# Mutating a minibinder against a bacterial radical SAM protein

The target, a bacterial radical SAM protein or one domain of it: MTHSLHREGNLESLERDYVLFIYPARGFNYKGSAPKVRHLVELLYQAGPVNMIPTSLRRNMYSGVTNEEILESITVEGTRVYSVFNDREKLKQALILLKEADEGISIMVSGITDRVRELTAELGINPHMINLSLGIHGRTDRLAPADIRQFTTMCGHGVVSPHLVKDMLRRVKTGKVSAWDGSVLLAEPCTCGIFNPCRSAELLREKSPLYTVDRW

The starting minibinder, 67 residues long: ERIYTAIFALDLNGKYKPKKKLTLEIYVAPDAEADDPDDVKKVSAKIEGDDLDDLIDLAEKLEDLFQ

Computed backbone of the complex, before any changes:
Amino acid sequence: MTHSLHREGNLESLERDYVLFIYPARGFNYKGSAPKVRHLVELLYQAGPVNMIPTSLRRNMYSGVTNEEILESITVEGTRVYSVFNDREKLKQALILLKEADEGISIMVSGITDRVRELTAELGINPHMINLSLGIHGRTDRLAPADIRQFTTMCGHGVVSPHLVKDMLRRVKTGKVSAWDGSVLLAEPCTCGIFNPCRSAELLREKSPLYTVDRW
Amino acid sequence: ERIYTAIFALDLNGKYKPKKKLTLEIYVAPDAEADDPDDVKKVSAKIEGDDLDDLIDLAEKLEDLFQ
Repeated sequence: MTHSLHREGNLESLERDYVLFIYPARGFNYKGSAPKVRHLVELLYQAGPVNMIPTSLRRNMYSGVTNEEILESITVEGTRVYSVFNDREKLKQALILLKEADEGISIMVSGITDRVRELTAELGINPHMINLSLGIHGRTDRLAPADIRQFTTMCGHGVVSPHLVKDMLRRVKTGKVSAWDGSVLLAEPCTCGIFNPCRSAELLREKSPLYTVDRW
Repeated sequence: ERIYTAIFALDLNGKYKPKKKLTLEIYVAPDAEADDPDDVKKVSAKIEGDDLDDLIDLAEKLEDLFQ
């Protein structure tokens, strides 16, 4: 079960927010998977993900690791790779490349249900499992504000805290940090590699002028 | 309207053909005071079937029960 499941935002923002998983499955394609996963990662680099991490490394693109270090870390069978795409056409190209490589490794994609279904239909790919998010309910008044949760739900391990997001909104509002640099800082602690710094930069640009301590 | 997100498992070339299934997850912020105010409880269910559209439609109707 992955925490990529429930990312909050409006339609326009979430349409630019996809997670692609290279996910070897026990009993199906686990054996001999490391070199196959490495090959698929090389193909992902051609499509241009905005974030990526192998489970063998626990460091993402923004924590000081190189592409070479990522590839070299993929030595153990069953190593998973998590990647993020901010563009539907880049995600489509990634799926085409992975399909053409035909390595037999299981792939997962998360995003807006209708958008992913449209994309898989275009490629003739049939999903065999879906894990549907019905969202966050209950005493949501006790949670961080919804504007903050659009950032914090991009990390499934909760390490992008509401305090860090508020600090970054303030620093961007006051011109001390650019929206991009602020998003890289937010992405760095996300060890699962599913934080989307491009979407985060769009959100920081949109929301930082509106940020006030009293309302947030 | 409502925006639904999901994780899709894909068989890119039809090679292993596992049984189709749908799972649902709802995260519930607790009514009672919690140690971490951002802590939410996961409630999940599993529904199996051959038609993912019908399963998604059912799941969306079930979501209305939590409003």

The site centres on two target strands, Ile107–Ile112 and His128–Ser133, which form backbone hydrogen bonds with two binder strands. Beside them lie a target helix carrying Thr113 and Arg117 and a loop beginning at Leu134.

All structures here, and all verdicts on whether binding rises, falls or holds, are computed rather than measured. Each round mutates the working design, the best binder so far, and only mutations from a round that comes out ahead are kept.

## Round 1: p.Leu12Lys, p.Leu24Tyr, p.Asp38Met

Binder Leu12 nestles among target Leu98, Lys99, Ile107 and Ile125, Leu24 touches target Leu132, and Asp38 hydrogen-bonds to target Ala144. What does replacing all three do?

Predicted binding is about the same. The pose shifts, Lys12 forms a salt bridge with target Asp102, and the other two lose steady contact. The new charge pair may offset lost packing.

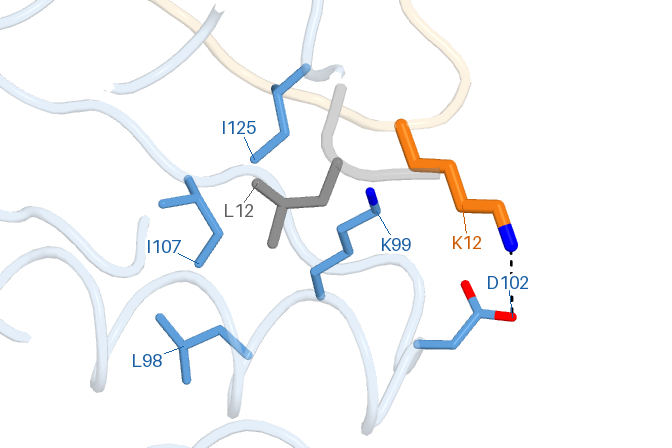
Mutation p.Leu12Lys near target Lys99, Asp102 and Ile107, with the old side chain gray, the new one orange and target residues blue. Only one of the repeated predictions is pictured each time, with dashes for its possible hydrogen bonds; a bond that most other predictions lack is treated as absent in the text.

## Round 2: p.Tyr16Phe, p.Leu22Ile, p.Ile56Arg

Binder Tyr16 touches target Phe28 and His128 and hydrogen-bonds to Ser106, while binder Leu22 and Ile56 both meet target Ile130. How does this trio fare?

The prediction is level. Phe16 only rests against target Ser106, and Ile22 keeps its partner. Arg56 pairs with target Asp114 but approaches Arg117, so attraction and repulsion may cancel.

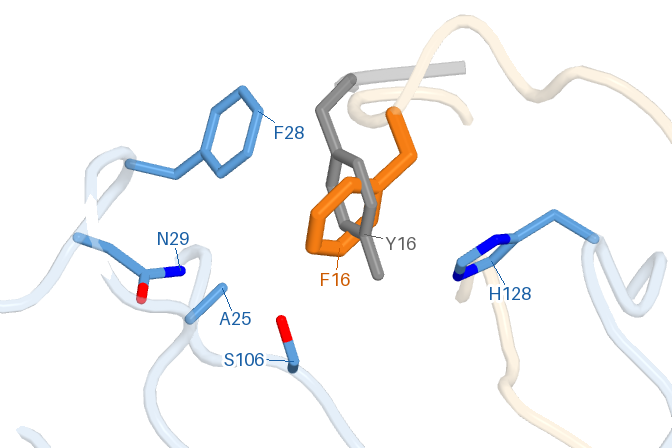
Mutation p.Tyr16Phe with target Phe28, Ser106 and His128.

## Round 3: p.Lys21Trp, p.Tyr27His, p.Pro37Asp

On the binder's second strand, Lys21 lies against target Met129, and Tyr27 against target His6 and Ile136. Binder Pro37 grazes target Arg142 and Leu143. Do these side chains matter?

Predicted binding holds steady. His27 loses target His6 and Asp37 finds no lasting partner, but both strand positions keep their backbone hydrogen bonds, which probably matter more.

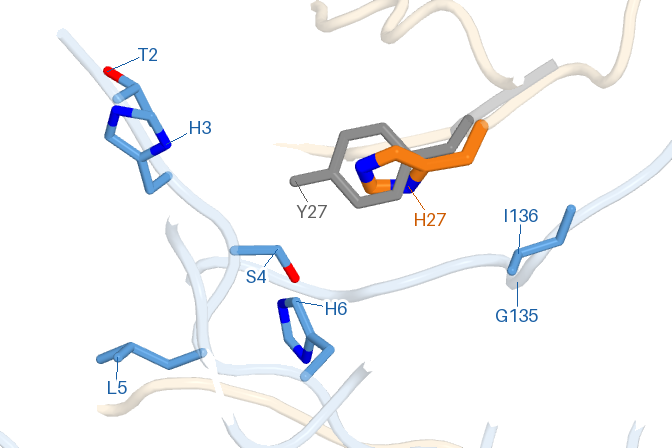
Mutation p.Tyr27His with target His6, Gly135 and Ile136.

## Round 4: p.Tyr16Ile, p.Glu25Asp, p.Ile26Ala

Binder Tyr16 meets target Phe28, Ser106 and His128, Glu25 touches target Leu5 and Asn131, and Ile26 touches target Leu134 and His137. What if all three shrink?

The prediction hardly moves. Each loses packing, but Asp25 retains its backbone bonds and binder Asp11 gains backbone pairing with target Asn126, perhaps compensating.

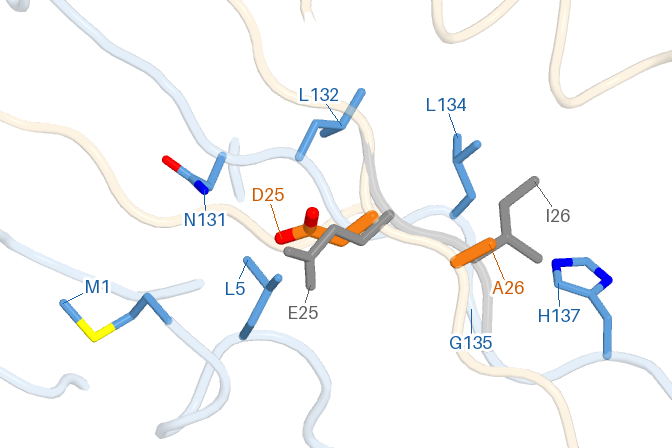
Mutations p.Glu25Asp and p.Ile26Ala with target Leu5, Asn131, Leu134 and His137.

## Round 5: p.Ile7Leu

Ile7, on the binder's first strand, contacts target Leu5, Met108 and Ser110. Does moving its branch point matter?

Predicted binding is essentially unchanged. Leu7 trades target Leu5 for Met1 and Phe21, apparently an even exchange of hydrophobic surface.

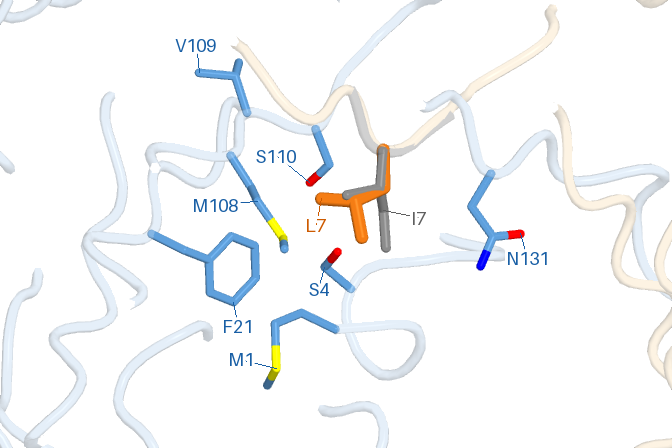
Mutation p.Ile7Leu with target Phe21, Met108 and Ser110.

## Round 6: p.Tyr4Met, p.Thr23Ile

Binder Tyr4 touches target Leu134 and bonds through its backbone to Thr113. Binder Thr23 rests on target Asn131. What follows when both become nonpolar?

The variant is predicted to bind far better and becomes the working design. Met4 lies against target Glu8 and Ser133, while Ile23 keeps its strand pairing and also reaches target Met129. Added hydrophobic burial is a plausible reason, though neither mutation is tested alone.

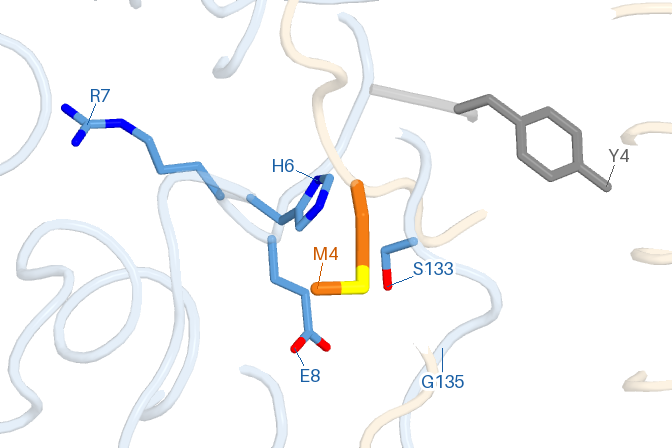
Mutation p.Tyr4Met with target Glu8 and Ser133, the old binder laid onto the new pose.

## Round 7: p.Glu25Asp, p.Asp38Lys, p.Ile56Leu

Binder Glu25 now hydrogen-bonds to target His6 and Asn131, Asp38 meets target Leu143 and Ala144, and Ile56 touches target Arg117 and Ile130. What do these swaps do?

They leave the prediction about even. Asp25 and Leu56 preserve those interactions, likely through similar chemistry, while Lys38 moves to target Gly158.

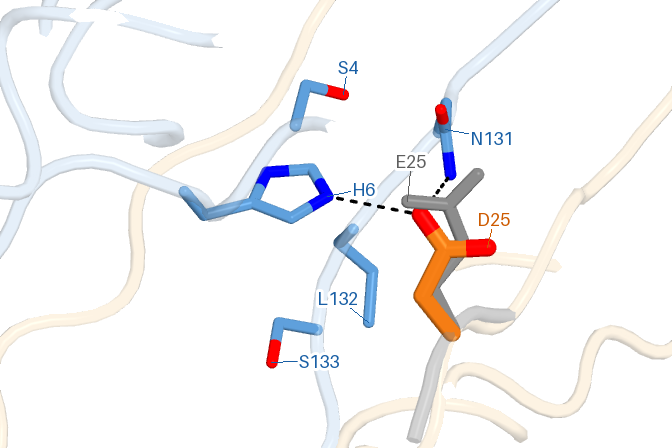
Mutation p.Glu25Asp with target His6 and Asn131.

## Round 8: p.Tyr16Phe, p.Lys20Arg

Binder Tyr16 now only brushes target Asn29 and Ser106, and Lys20 leans on target His128. How do two conservative mutations fare?

Together they are predicted to impair binding. Phe16 touches target Phe28, Arg20 stays on target His128, and binder Leu24 loses target Leu134. These contacts offer no clear explanation.

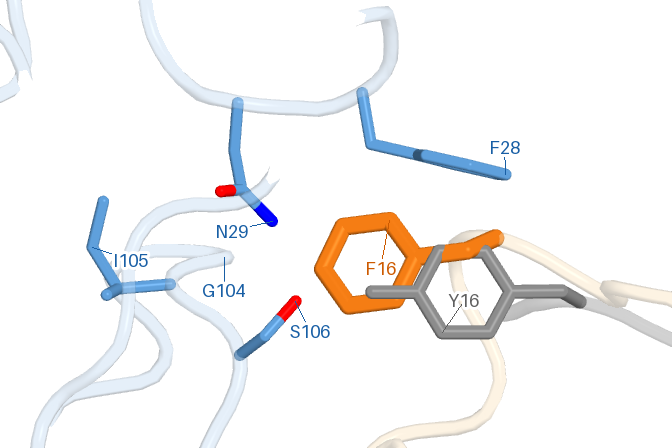
Mutation p.Tyr16Phe with target Phe28, Asn29 and Ser106.

## Round 9: p.Leu52Ile

Leu52, in the binder's helix, sits against target Pro127 and Ile130. What does its isomer do?

It comes out ahead in the prediction and joins the working design. Ile52 contacts target Pro127 and His128. Its shape may fit the start of that strand better, even though binder Asp53 loses its salt bridge to target Arg117.

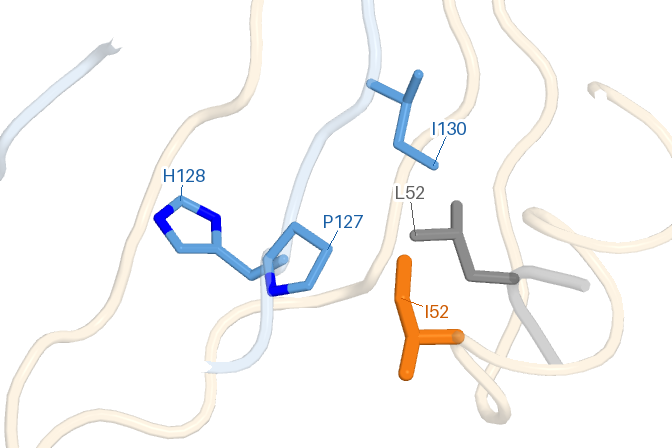
Mutation p.Leu52Ile with target Pro127, His128 and Ile130.

## Round 10: p.Ile7Met, p.Asp38Glu

Binder Ile7 touches target Leu5, His6, Met108 and Asn131, and Asp38 meets target Leu143 and Ala144. What do longer side chains bring?

Predicted binding stays similar. Met7 exchanges target Leu5 and His6 for Phe21 and Ser110, and Glu38 keeps the hydrogen bond to target Ala144. Both sites seem to have room to spare.

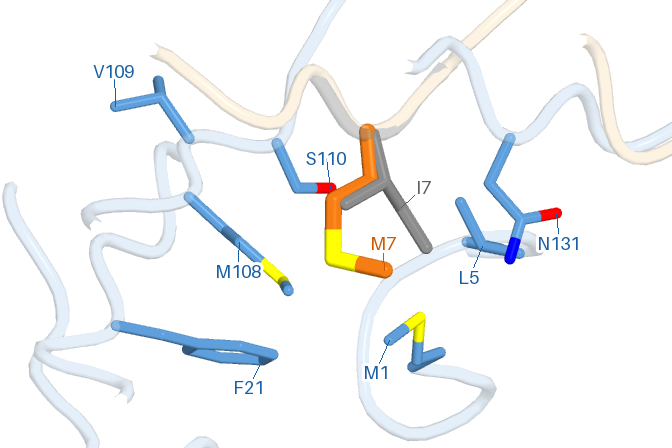
Mutation p.Ile7Met with target Phe21, Met108 and Asn131.

## Round 11: p.Lys20Arg, p.Ile56Leu

Binder Lys20 rests on target His128, and Ile56 on target Ile130. How does this pair compare?

It draws level in the prediction. Both contacts survive, and Leu56 adds target Arg117. Arginine at binder position 20 thus seems tolerable here and may not alone explain round 8.

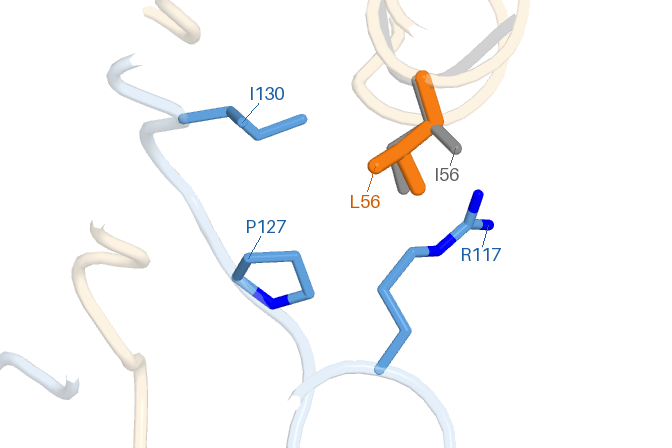
Mutation p.Ile56Leu with target Arg117, Pro127 and Ile130.

## Round 12: p.Lys21Pro

Binder Lys21 pairs its backbone with target His128 and Ile130 and touches Met129. What happens with proline?

The variant is predicted to bind far worse. Pro21 loses those hydrogen bonds and only skims the target. Proline lacks an amide hydrogen and fits strands poorly. Since tryptophan is tolerated in round 3, the likely cause is broken pairing rather than lost charge.

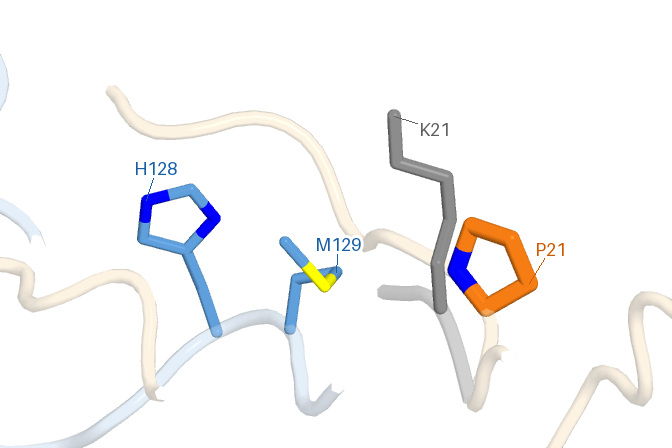
Mutation p.Lys21Pro with target His128 and Met129.

## Round 13: p.Phe8Leu

Binder Phe8 sits among target Thr113, Val116, Arg117, Pro127 and Ile130. Does the pocket need a ring?

Apparently not, as predicted binding is maintained. Leu8 reaches all of these except Thr113, so it probably supplies enough hydrophobic bulk.

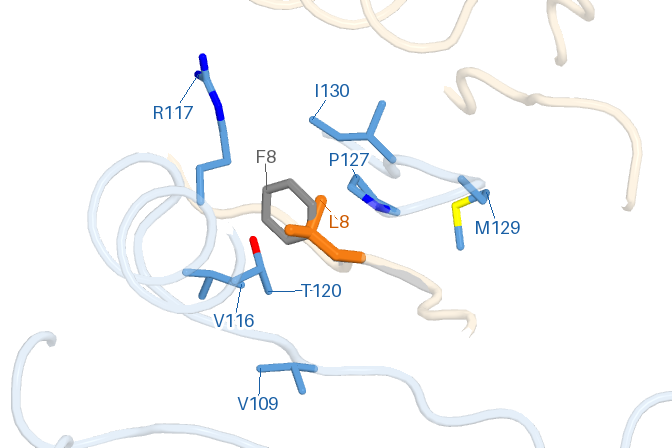
Mutation p.Phe8Leu with target Val116, Arg117, Pro127 and Ile130.

## Round 14: p.Phe8Leu, p.Leu12Phe

Binder Phe8 fills that same pocket, while Leu12 lies among target Leu98, Lys99, Ile107 and Ile125. What if they exchange side chains?

The prediction is again about even. Leu8 holds target Val116, Pro127 and Ile130, and Phe12 keeps its neighbours but loses a backbone bond to target Lys99. Hydrophobic character seems to matter more than exact shape.

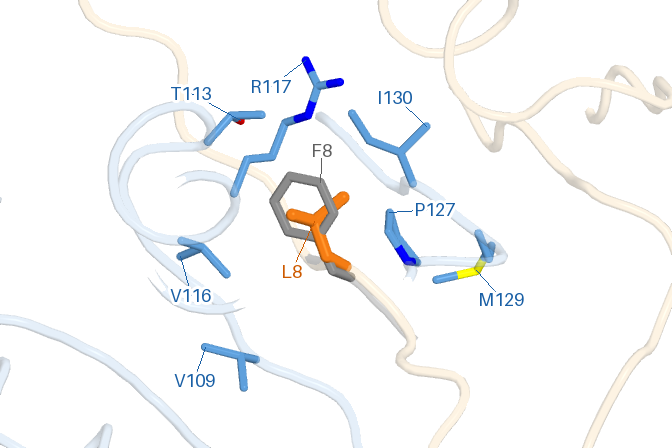
Mutation p.Phe8Leu with target Val109, Val116 and Ile130.

## Round 15: p.Lys20Ile

Binder Lys20 lies along target His128. How does a branched, uncharged residue do?

It comes out behind in the prediction. Ile20 contacts target Ile130 instead, and binder Leu10 loses target Pro127. Lysine and arginine both reach target His128, suggesting that length or positive charge suits this position.

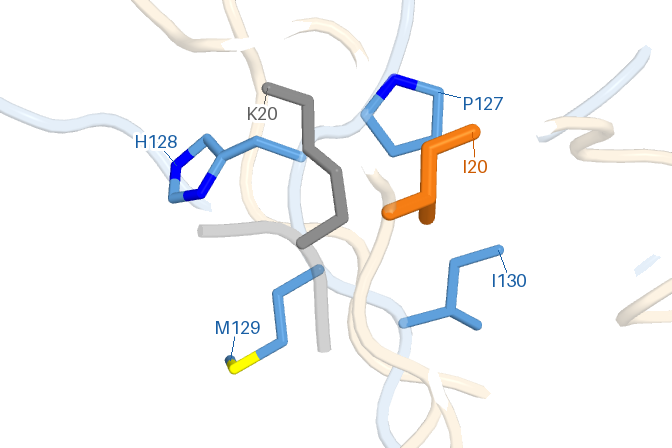
Mutation p.Lys20Ile with target His128 and Ile130.

## Round 16: p.Lys15Asp

Lys15, in a binder loop, forms a salt bridge with target Asp102. What does reversing its charge do?

Predicted binding barely changes, although Asp15 now faces a like charge. Water may screen this pair, leaving it little influence.

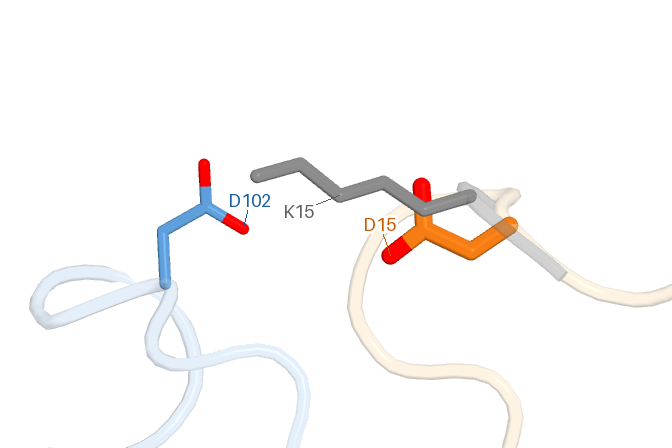
Mutation p.Lys15Asp with target Asp102.

## Round 17: p.Ala6Ser, p.Pro37Leu, p.Glu63Asp

Binder Ala6 touches target Thr113, and Pro37 touches target Arg142. Binder Glu63 hydrogen-bonds to target Thr113 but sits near the negative Asp114. What is the net effect?

The trio is predicted to improve binding and is kept. Ser6 adds a side-chain hydrogen bond to target Thr113, Leu37 reaches target Thr152 and Thr153, and Asp63 withdraws from target Thr113 and Asp114. New bonding, new packing or reduced repulsion could each contribute, but their effects are not separated.

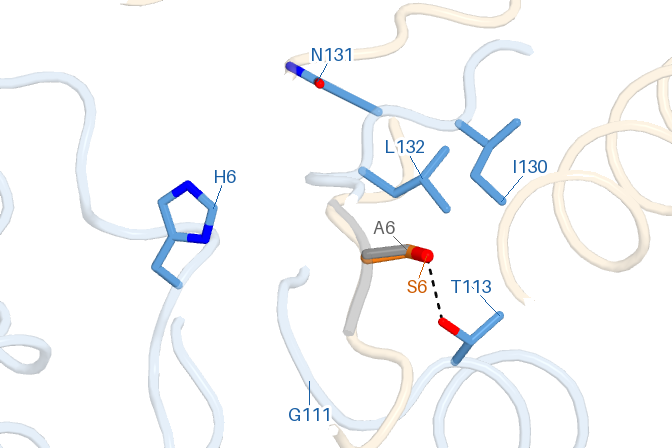
Mutation p.Ala6Ser with target Gly111, Thr113 and Ile130.

## The resulting design and what the target wants

The best design carries p.Tyr4Met, p.Ala6Ser, p.Thr23Ile, p.Pro37Leu, p.Leu52Ile and p.Glu63Asp, and is predicted to bind far better than the start.

Its sequence: ERIMTSIFALDLNGKYKPKKKLILEIYVAPDAEADDLDDVKKVSAKIEGDDIDDLIDLAEKLDDLFQ

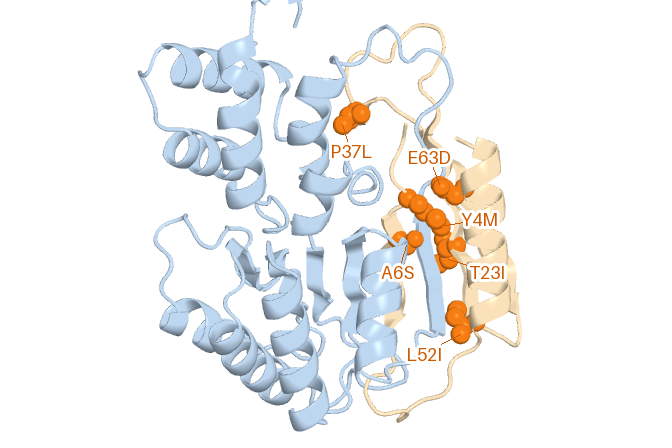
The final complex, with the target pale blue, the binder pale orange and mutated side chains as orange spheres.

The predictions favor a binder whose two strands, around positions 6–10 and 21–27, pair with the target's backbone. Hydrophobic side chains at binder positions 7, 8, 10 and 12 cover the surface around target Met108, Val116 and Ile125, with some freedom of shape at 7, 8 and 12. Isoleucine is favored at binder position 52, and a long, positive side chain at 20, both beside target His128. Binder Met4 with Ile23, and Ser6 with Leu37 and Asp63, are supported only as groups.

The predictions argue against the combination of Phe16 and Arg20 in the binder, against isoleucine at 20, and above all against a proline at 21 that interrupts strand pairing.